# Fitting a minibinder to a charged site on inorganic pyrophosphatase

This site on bacterial inorganic pyrophosphatase is crowded with aspartates and glutamates, interspersed with lysines and an arginine. Burying charged groups costs them their water, so a binder has to supply suitable partners while keeping like charges apart.

Target sequence: MSVEVTIEIPAGSRNKYEVDHETGKVKLDRYLFTPMAYPTDYGFIDHTLGEDGDPLDALVILPEPVFPGCLVDARVLGVFNMTDEAGGDDKLICVLDDVRYDHMQTIDDVPQHLRDEIEHFFVHYKDLEKGKEVSGTGWGDKAAAEQILAEAKDRYQG

Starting binder, 63 residues: SVEERAFEELVRLAIADLRRDGRVSWRARRAMRARVKRELGYDPDADDVKRAVRMARRILAAQ

Predicted starting complex, target first:
């Protein structure tokens, strides 16, 4: 199943960009306080509506980083979730929809070192900001991710 | 703490917008951030606002 992702933040960026999903305008939200960089391209999945009223977040494995506002066709592999006092924060793990990546079908096909980088980044990237803490993390398989995606697509369509 | 008060204020502002408009627009989110920074001295980022909107929607859904 292919999804369209609007990339906000390219892999390797210490700049935390935000793309307005209504207008497409790009804003620098914050230069990360920690000397850390996004481990994959990061953005949101078009035509989805999460329980928070925003599109679902996505991390997209690409052979080369793109740029803020770039649209990418991707396939869902799994989900990384984080928990805080306001509830869950799910990020779908995706890969470029390109035949050269067809060998990647599930979260297990994402190299362990990259999964470690993703978890480490989101647990720690705000450590130098006051009041920023993560209470829990977890990983879900493709079936879990597709359930989240299906619900968000249904919510978007009404 | 100031961080807790800032989050509570963001939630309150988000509830007001959700009731009026059914959503919290990008423009409204920037206004909320500026207001909280001015009034409380805490500078929320986009993720703080996203969490506050998520909480606001959960509160409204429970009513």
């Amino acid at each position: 199943m292919s999804v369209e992702v609007t990339i906000e933040i390219p892999a390797g960026s210490r700049n935390k960009y935000e793309v307005d999903h209504e207008t497409g305008k790009v804003k620098l939200d914050r230069y990360l306080f920690t000397p850390m960089a996004y481990p994959t391209d990061y953005g949101f999945i078009d035509h989805t509506l999460g329980e928070d009223g925003d599109p679902l977040d996505a991390l997209v494995i690409l052979p080369e980083p793109v740029f803020p506002g770039c649209l990418v066709d991707a396939r869902v592999l799994g989900v990384f979730n984080m928990t805080d006092e306001a509830g869950g924060d799910d990020k779908l793990i995706c890969v470029l929809d390109d035949v050269r990546y067809d060998h990647m079908q599930t979260i297990d096909d994402v190299p362990q070192h990259l999964r470690d980088e993703i978890e480490h980044f989101f647990v720690h990237y705000k450590d130098l900001e006051k009041g920023k803490e993560v209470s829990g993390t977890g990983w879900g398989d493709k079936a879990a991710a597709e359930q989240i995606l299906a619900e968000a697509k249904d919510r978007y369509q009404g | 703490s100031v961080e807790e008060r800032a989050f509570e204020e963001l939630v309150r502002l988000a509830i007001a917008d959700l009731r009026r408009d059914g959503r919290v627009s990008w423009r409204a989110r920037r206004a909320m951030r500026a207001r909280v920074k001015r009034e409380l001295g805490y500078d929320p980022d986009a993720d703080d606002v996203k969490r506050a909107v998520r909480m606001a929607r959960r509160i409204l859904a429970a009513q």

All structures and outcomes here are computed predictions rather than measurements.

The binder's first helix reaches the target loop around Lys130. Its second helix faces target Glu18, Asp29 and Asp54, and a connecting loop passes target Arg30. Its third helix runs along the target loops bearing Asp52 and Asp84. Each trial edits the binder and is compared with the baseline, the best design up to that point.

## Trial 1: W26R/K50N

W26R/K50N ranks lower than the starting design. Binder Trp26, in helix 2, hydrogen-bonds to target Glu18 and lies against Asp20, Lys25 and Lys27. Arginine trades this for salt bridges to target Glu18 and Asp54. In helix 3, binder Asn50 hydrogen-bonds to target Asp54 but gives up the lysine's salt bridge to Asp57. Removing a positive charge from that acidic cluster may be the greater cost. Neither edit is kept.

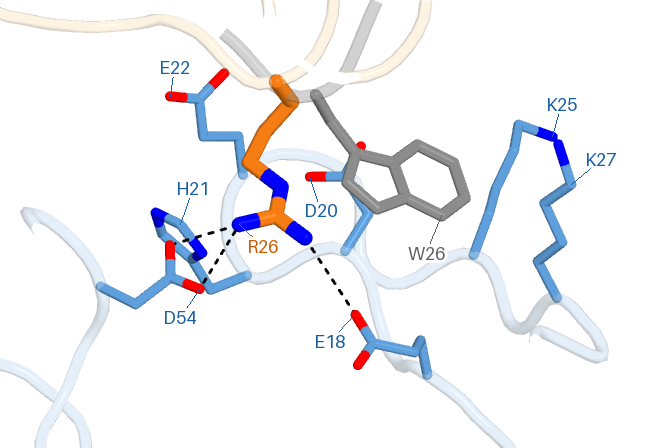
W26R near target Glu18, Asp20 and Asp54, with the old side chain gray, the new one orange and target residues blue. In every panel, a dashed line is a polar contact in that particular model; the description keeps to bonds found in a majority of the models.

## Trial 2: R33A/R54H

R33A/R54H is predicted to bind worse and is dropped. Binder Arg33, in helix 2, pairs with target Glu18 and Asp29, which alanine cannot do. Binder Arg54, in helix 3, pairs with target Asp84 and hydrogen-bonds to the backbone of Ala86 and Gly88. The shorter, largely neutral histidine only rests against target Asp52. Either loss could account for the decline.

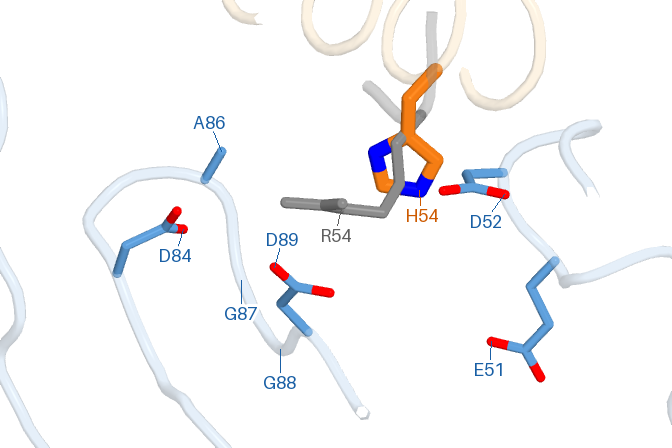
R54H beside target Asp52, Asp84, Ala86 and Gly88.

## Trial 3: E3L/W26G

E3L/W26G scores about level with the baseline, which stays in place. In helix 1, binder Leu3 lies against target Gly131, where glutamate met Lys130. Binder Gly26 sheds the tryptophan's contacts and only grazes target Glu22, while binder Arg30 gains a salt bridge to target Asp20. The large ring seems dispensable, though the new contacts may mask a cost.

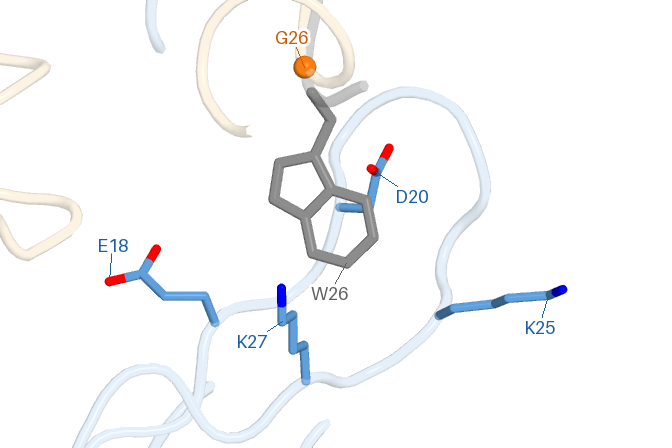
W26G with target Glu18, Asp20, Lys25 and Lys27.

## Trial 4: D43E/R54Y

With D43E/R54Y, predicted binding is far weaker. In the baseline, binder Asp43 holds target Arg30 from the connecting loop through a salt bridge and a backbone hydrogen bond, and binder Arg54 engages the target's Asp84 loop. The edited binder cannot be placed reliably, so there are no new contacts to explain the fall. Both edits are discarded.

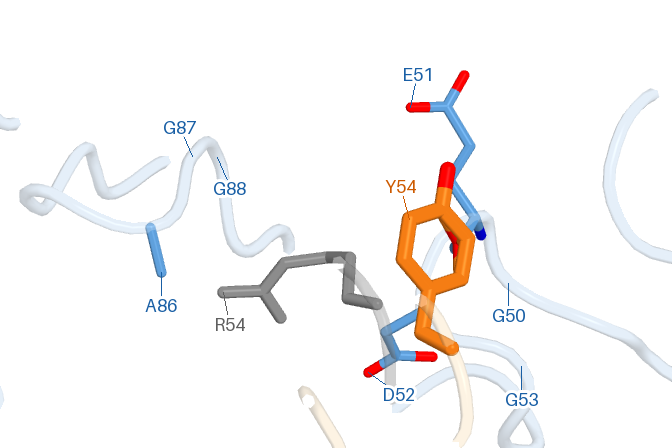
R54Y with target Asp52, Ala86 and Gly88.

## Trial 5: W26S/R51Y

W26S/R51Y ranks higher and becomes the baseline. Binder Ser26 hydrogen-bonds to target Asp20 and Glu22, and binder Arg30 again pairs with target Asp20. A small hydroxyl plausibly suits this acidic edge better than a bulky ring. In helix 3, binder Tyr51 exchanges the arginine's salt bridge to target Asp84 for a hydrogen bond and packing with Asp89. The share due to each edit is unknown.

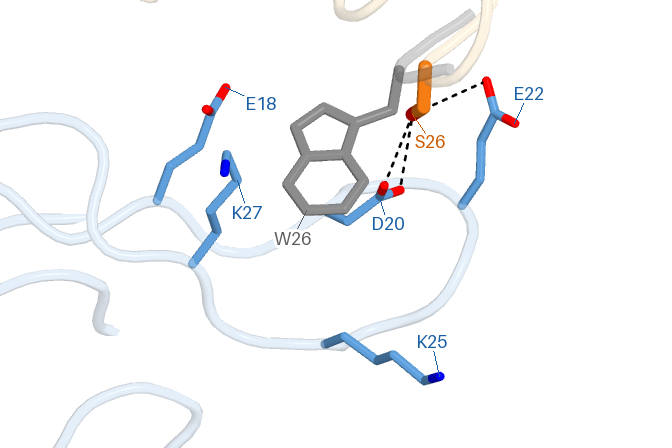
W26S among target Glu18, Asp20, Glu22 and Lys27.

## Trial 6: D48E/R54Y

D48E/R54Y scores far below the new baseline and is set aside. Binder Asp48, in helix 3, pairs with target Lys132, but the longer glutamate finds no stable partner. Binder Tyr54 leans on target Asp52 without the arginine's bonds to Asp84, Ala86 and Gly88. Both tyrosine trials fall steeply, suggesting that a neutral ring is a poor substitute here, although each includes another edit.

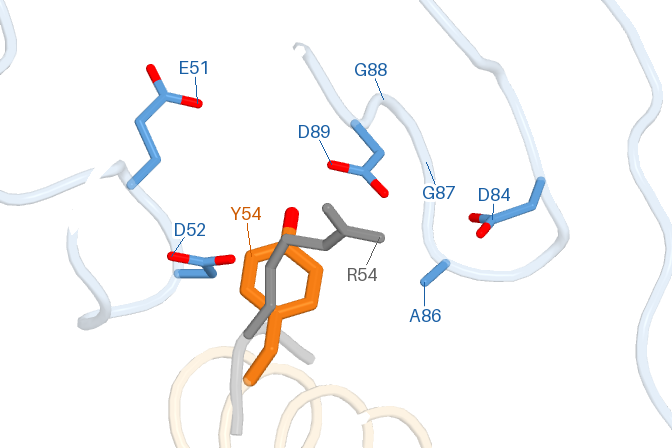
R54Y near target Asp52, Asp84, Ala86 and Gly88.

## Trial 7: R29Q/R57F

R29Q/R57F is expected to hurt binding, so the baseline stands. In helix 2, binder Arg29 forms a salt bridge with target Asp54, which neutral glutamine hardly reaches. Late in helix 3, binder Phe57 packs against target Asp52 and Gly53, but its ring cannot donate the arginine's hydrogen bond to the Asp52 backbone. Each edit removes a positive charge beside the same acidic loop.

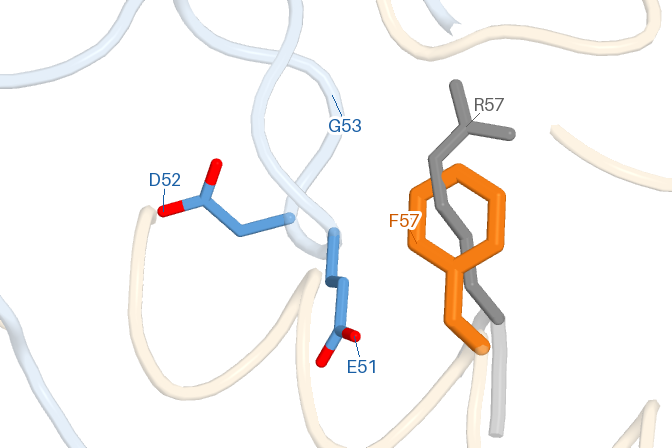
R57F against target Glu51, Asp52 and Gly53.

## Trial 8: A46R/K50R

A46R/K50R is predicted to bind better, and both edits are carried forward. At the start of helix 3, binder Ala46 touches target Glu18 and bonds through its backbone to Asp29. Arginine gives up that bond but forms salt bridges with target Glu8 and Glu18. Binder Arg50 retains the lysine's pairing with target Asp57 and adds Asp52, Asp54 and Asp89. Its broad guanidinium group can engage several carboxylates, which probably suits this cluster. The gain comes even though binder Tyr51 loses its hydrogen bond to target Asp89.

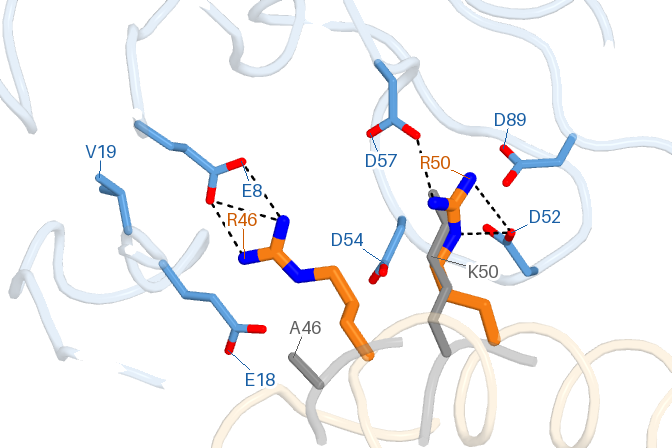
A46R and K50R with target Glu8, Glu18, Asp52, Asp54, Asp57 and Asp89.

## Trial 9: E3N/Y51R

E3N/Y51R scores above the baseline and replaces it. Binder Asn3 keeps the glutamate's packing on target Gly131 and adds a hydrogen bond to its backbone, which an amide can donate. Binder Tyr51 has only marginal contact with target Asp84 and Asp89 by this stage. Restoring arginine recovers the Asp84 salt bridge and packs against target Ala86. The result hints that serine drove the gain in trial 5, but the surroundings have changed since then.

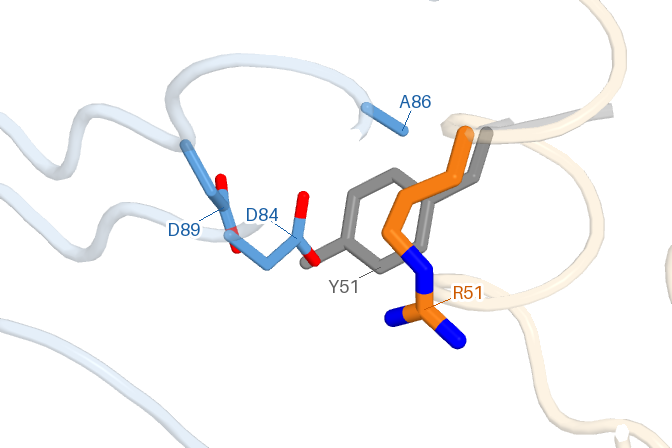
Y51R beside target Asp84, Ala86 and Asp89.

## Trial 10: R29L/R58Y

Predicted binding is much weaker with R29L/R58Y, and neither edit is retained. Binder Arg29 now bonds to the backbone of target Asp52 as well as pairing with Asp54. Near the end of helix 3, binder Arg58 hydrogen-bonds to the backbone of target Ala86. Neither leucine nor tyrosine settles against the target, so the added hydrophobic surface appears to offer nothing in return.

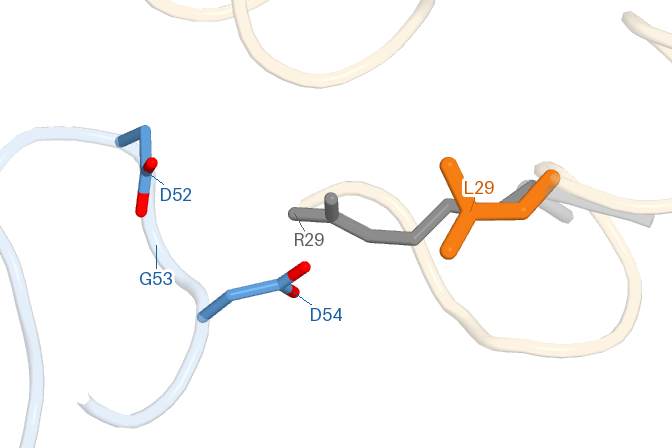
R29L facing target Asp52, Gly53 and Asp54.

## Trial 11: R46M/R50Q

R46M/R50Q ranks far lower and is dropped. Binder Met46 packs against target Glu18 and Asp29 and regains the backbone bond to Asp29, but loses the salt bridges to Glu8 and Glu18. Binder Gln50 offers a hydrogen bond to target Asp52 in place of salt bridges to Asp54 and Asp57. Both side chains are still fairly long, which points to lost charge as the likely cause.

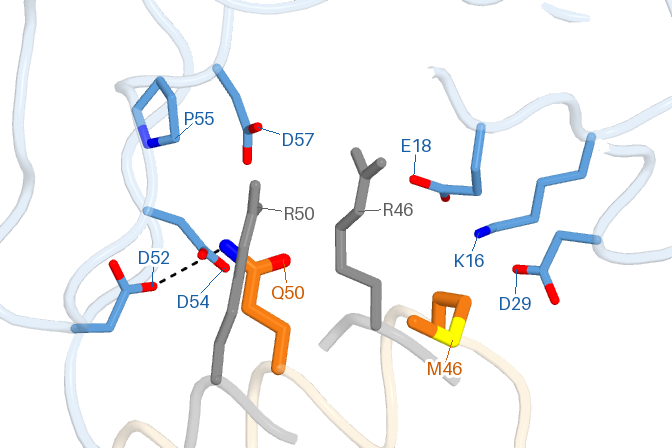
R46M and R50Q with target Glu18, Asp29, Asp52, Asp54 and Asp57.

## Trial 12: D48N/R50Q

D48N/R50Q also scores below the baseline, which is unchanged. Binder Asp48 only skims target Lys132, and asparagine similarly brushes Lys126. Binder Gln50 stays against target Asp52 and Asp54, hydrogen-bonding to the latter, but has no salt bridges. The decline is milder than in trial 11, consistent with binder Arg46 still contributing, though the edit at 48 clouds the comparison.

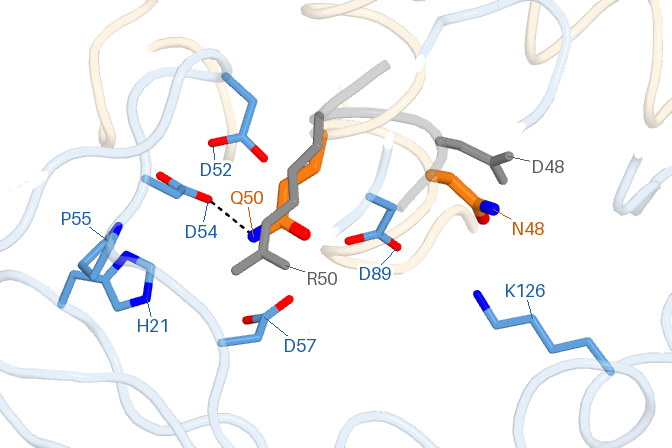
D48N and R50Q with target Asp52, Asp54, Asp57 and Lys126.

## Trial 13: R33W/D43E

R33W/D43E is predicted to bind far worse and is not kept. Binder Trp33 removes a like-charge approach to target Arg30, but forfeits the salt bridges to Glu18 and Asp29. Binder Glu43 keeps a backbone hydrogen bond to target Lys132 while losing the aspartate's hold on Arg30. Since its charge is unchanged, the extra methylene may upset the loop's fit.

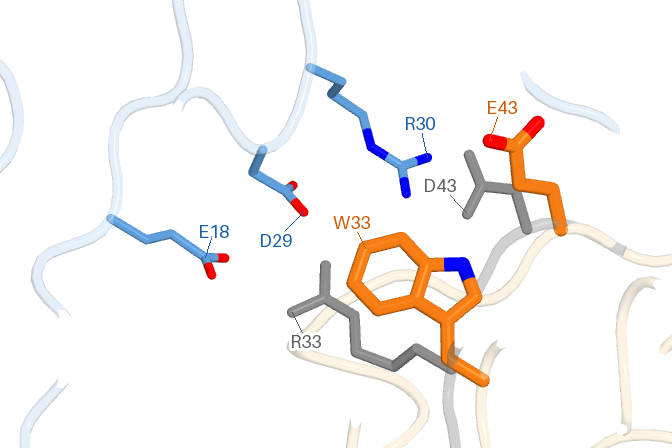
R33W and D43E near target Glu18, Asp29 and Arg30.

## Trial 14: R29H/D48Q

R29H/D48Q ranks well below the baseline, a large drop, and is discarded. Binder His29 preserves the hydrogen bond to the backbone of target Asp52 but loses the Asp54 salt bridge. Binder Gln48 has no lasting contact, though the aspartate had little to lose. Hydrogen bonding alone seems insufficient at 29, but an indirect effect from 48 remains possible.

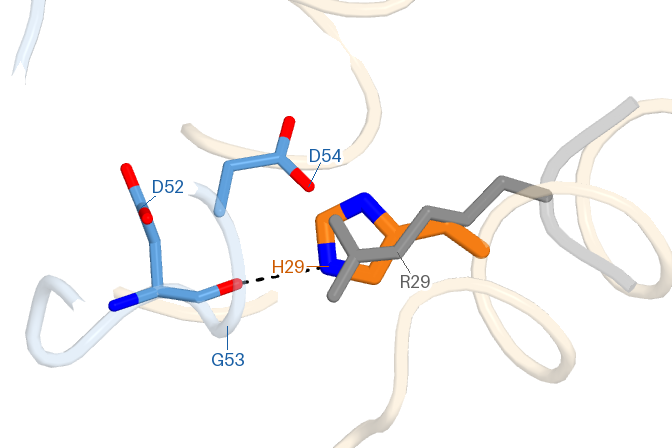
R29H beside target Asp52, Gly53 and Asp54.

## Trial 15: R46K/R51H

R46K/R51H leaves predicted binding essentially unchanged, and the baseline is retained. Binder Lys46 keeps the salt bridge to target Glu8 and still packs against Glu18, though without pairing to it. Binder His51 replaces the salt bridge to target Asp84 with a hydrogen bond and stays against Ala86. Lysine's charge may suffice at 46, while 51 appears to tolerate a neutral donor.

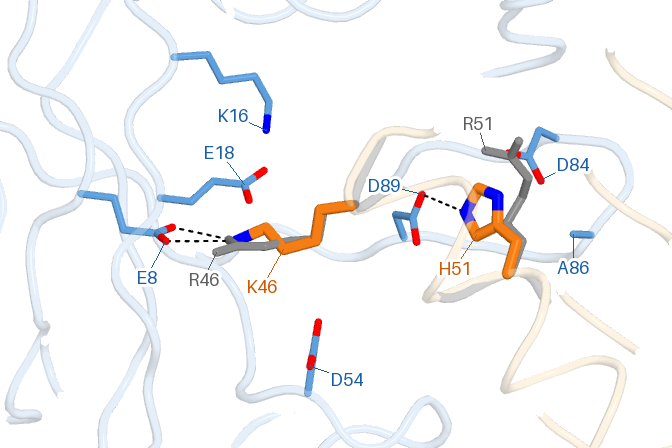
R46K and R51H with target Glu8, Glu18, Asp84 and Ala86.

## Trial 16: R29E/R33E

R29E/R33E is expected to hurt binding severely and is not adopted. Binder Glu29 puts a negative charge beside target Asp54, the arginine's former partner. Binder Glu33 loses target Glu18 and Asp29 and makes no stable contact, even with nearby Arg30. Reversing these charges probably turns attraction into repulsion along helix 2.

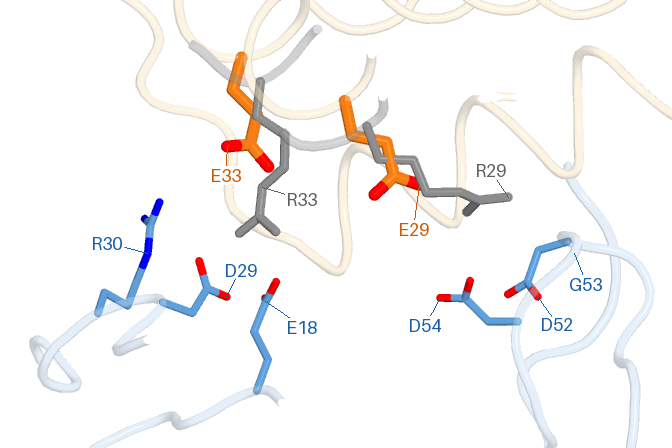
R29E and R33E facing target Glu18, Asp29, Arg30 and Asp54.

## The resulting design

The best design overall comes from trial 9. It carries E3N/W26S/A46R/K50R, with position 51 back at arginine. It ranks far higher than the start, and its interface is predicted with confidence.

Final sequence: SVNERAFEELVRLAIADLRRDGRVSSRARRAMRARVKRELGYDPDRDDVRRAVRMARRILAAQ

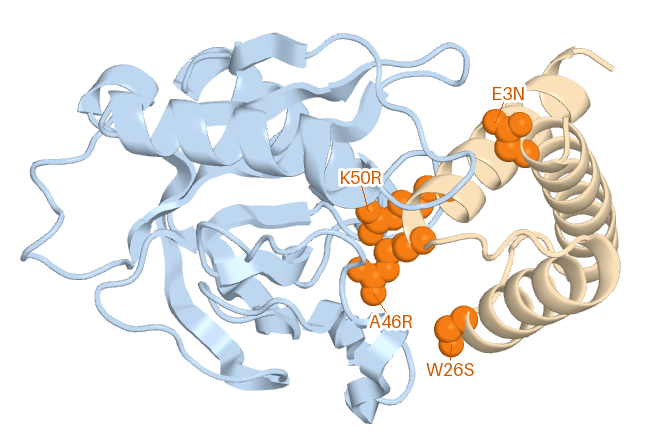
The whole final complex, with the target pale blue, the binder pale orange and side chains that differ from the start as orange spheres.

## What this target wants

The predictions favor long, positively charged side chains directed at the target's carboxylates. Binder Arg50 serves target Asp54 and Asp57, Arg29 serves Asp54, and Arg33 serves Glu18 and Asp29. Binder Arg54 ends up linking target Asp52 with the Gly88 backbone. Every trial that replaces one of these arginines ranks lower, although paired edits leave their individual weights uncertain. Binder position 46 favors arginine or lysine toward target Glu8, and Arg57 and Arg58 add hydrogen bonds to the target backbone.

Elsewhere, the favored binder residues are a small hydroxyl at 26 for target Asp20 and Glu22, an amide at 3 for Gly131, and arginine or histidine at 51 for Asp84. The target's basic residues need partners too, supplied by binder Asp43 for Arg30 and by Asp45 and Asp47 for Lys126.

The predictions argue against lengthening binder Asp43, placing acids at 29 and 33, or trading the central arginines for aromatic, aliphatic or amide side chains. Binder Asp48 also merits caution: it makes little contact in the final design, yet no trial that changes it ranks as well as its baseline.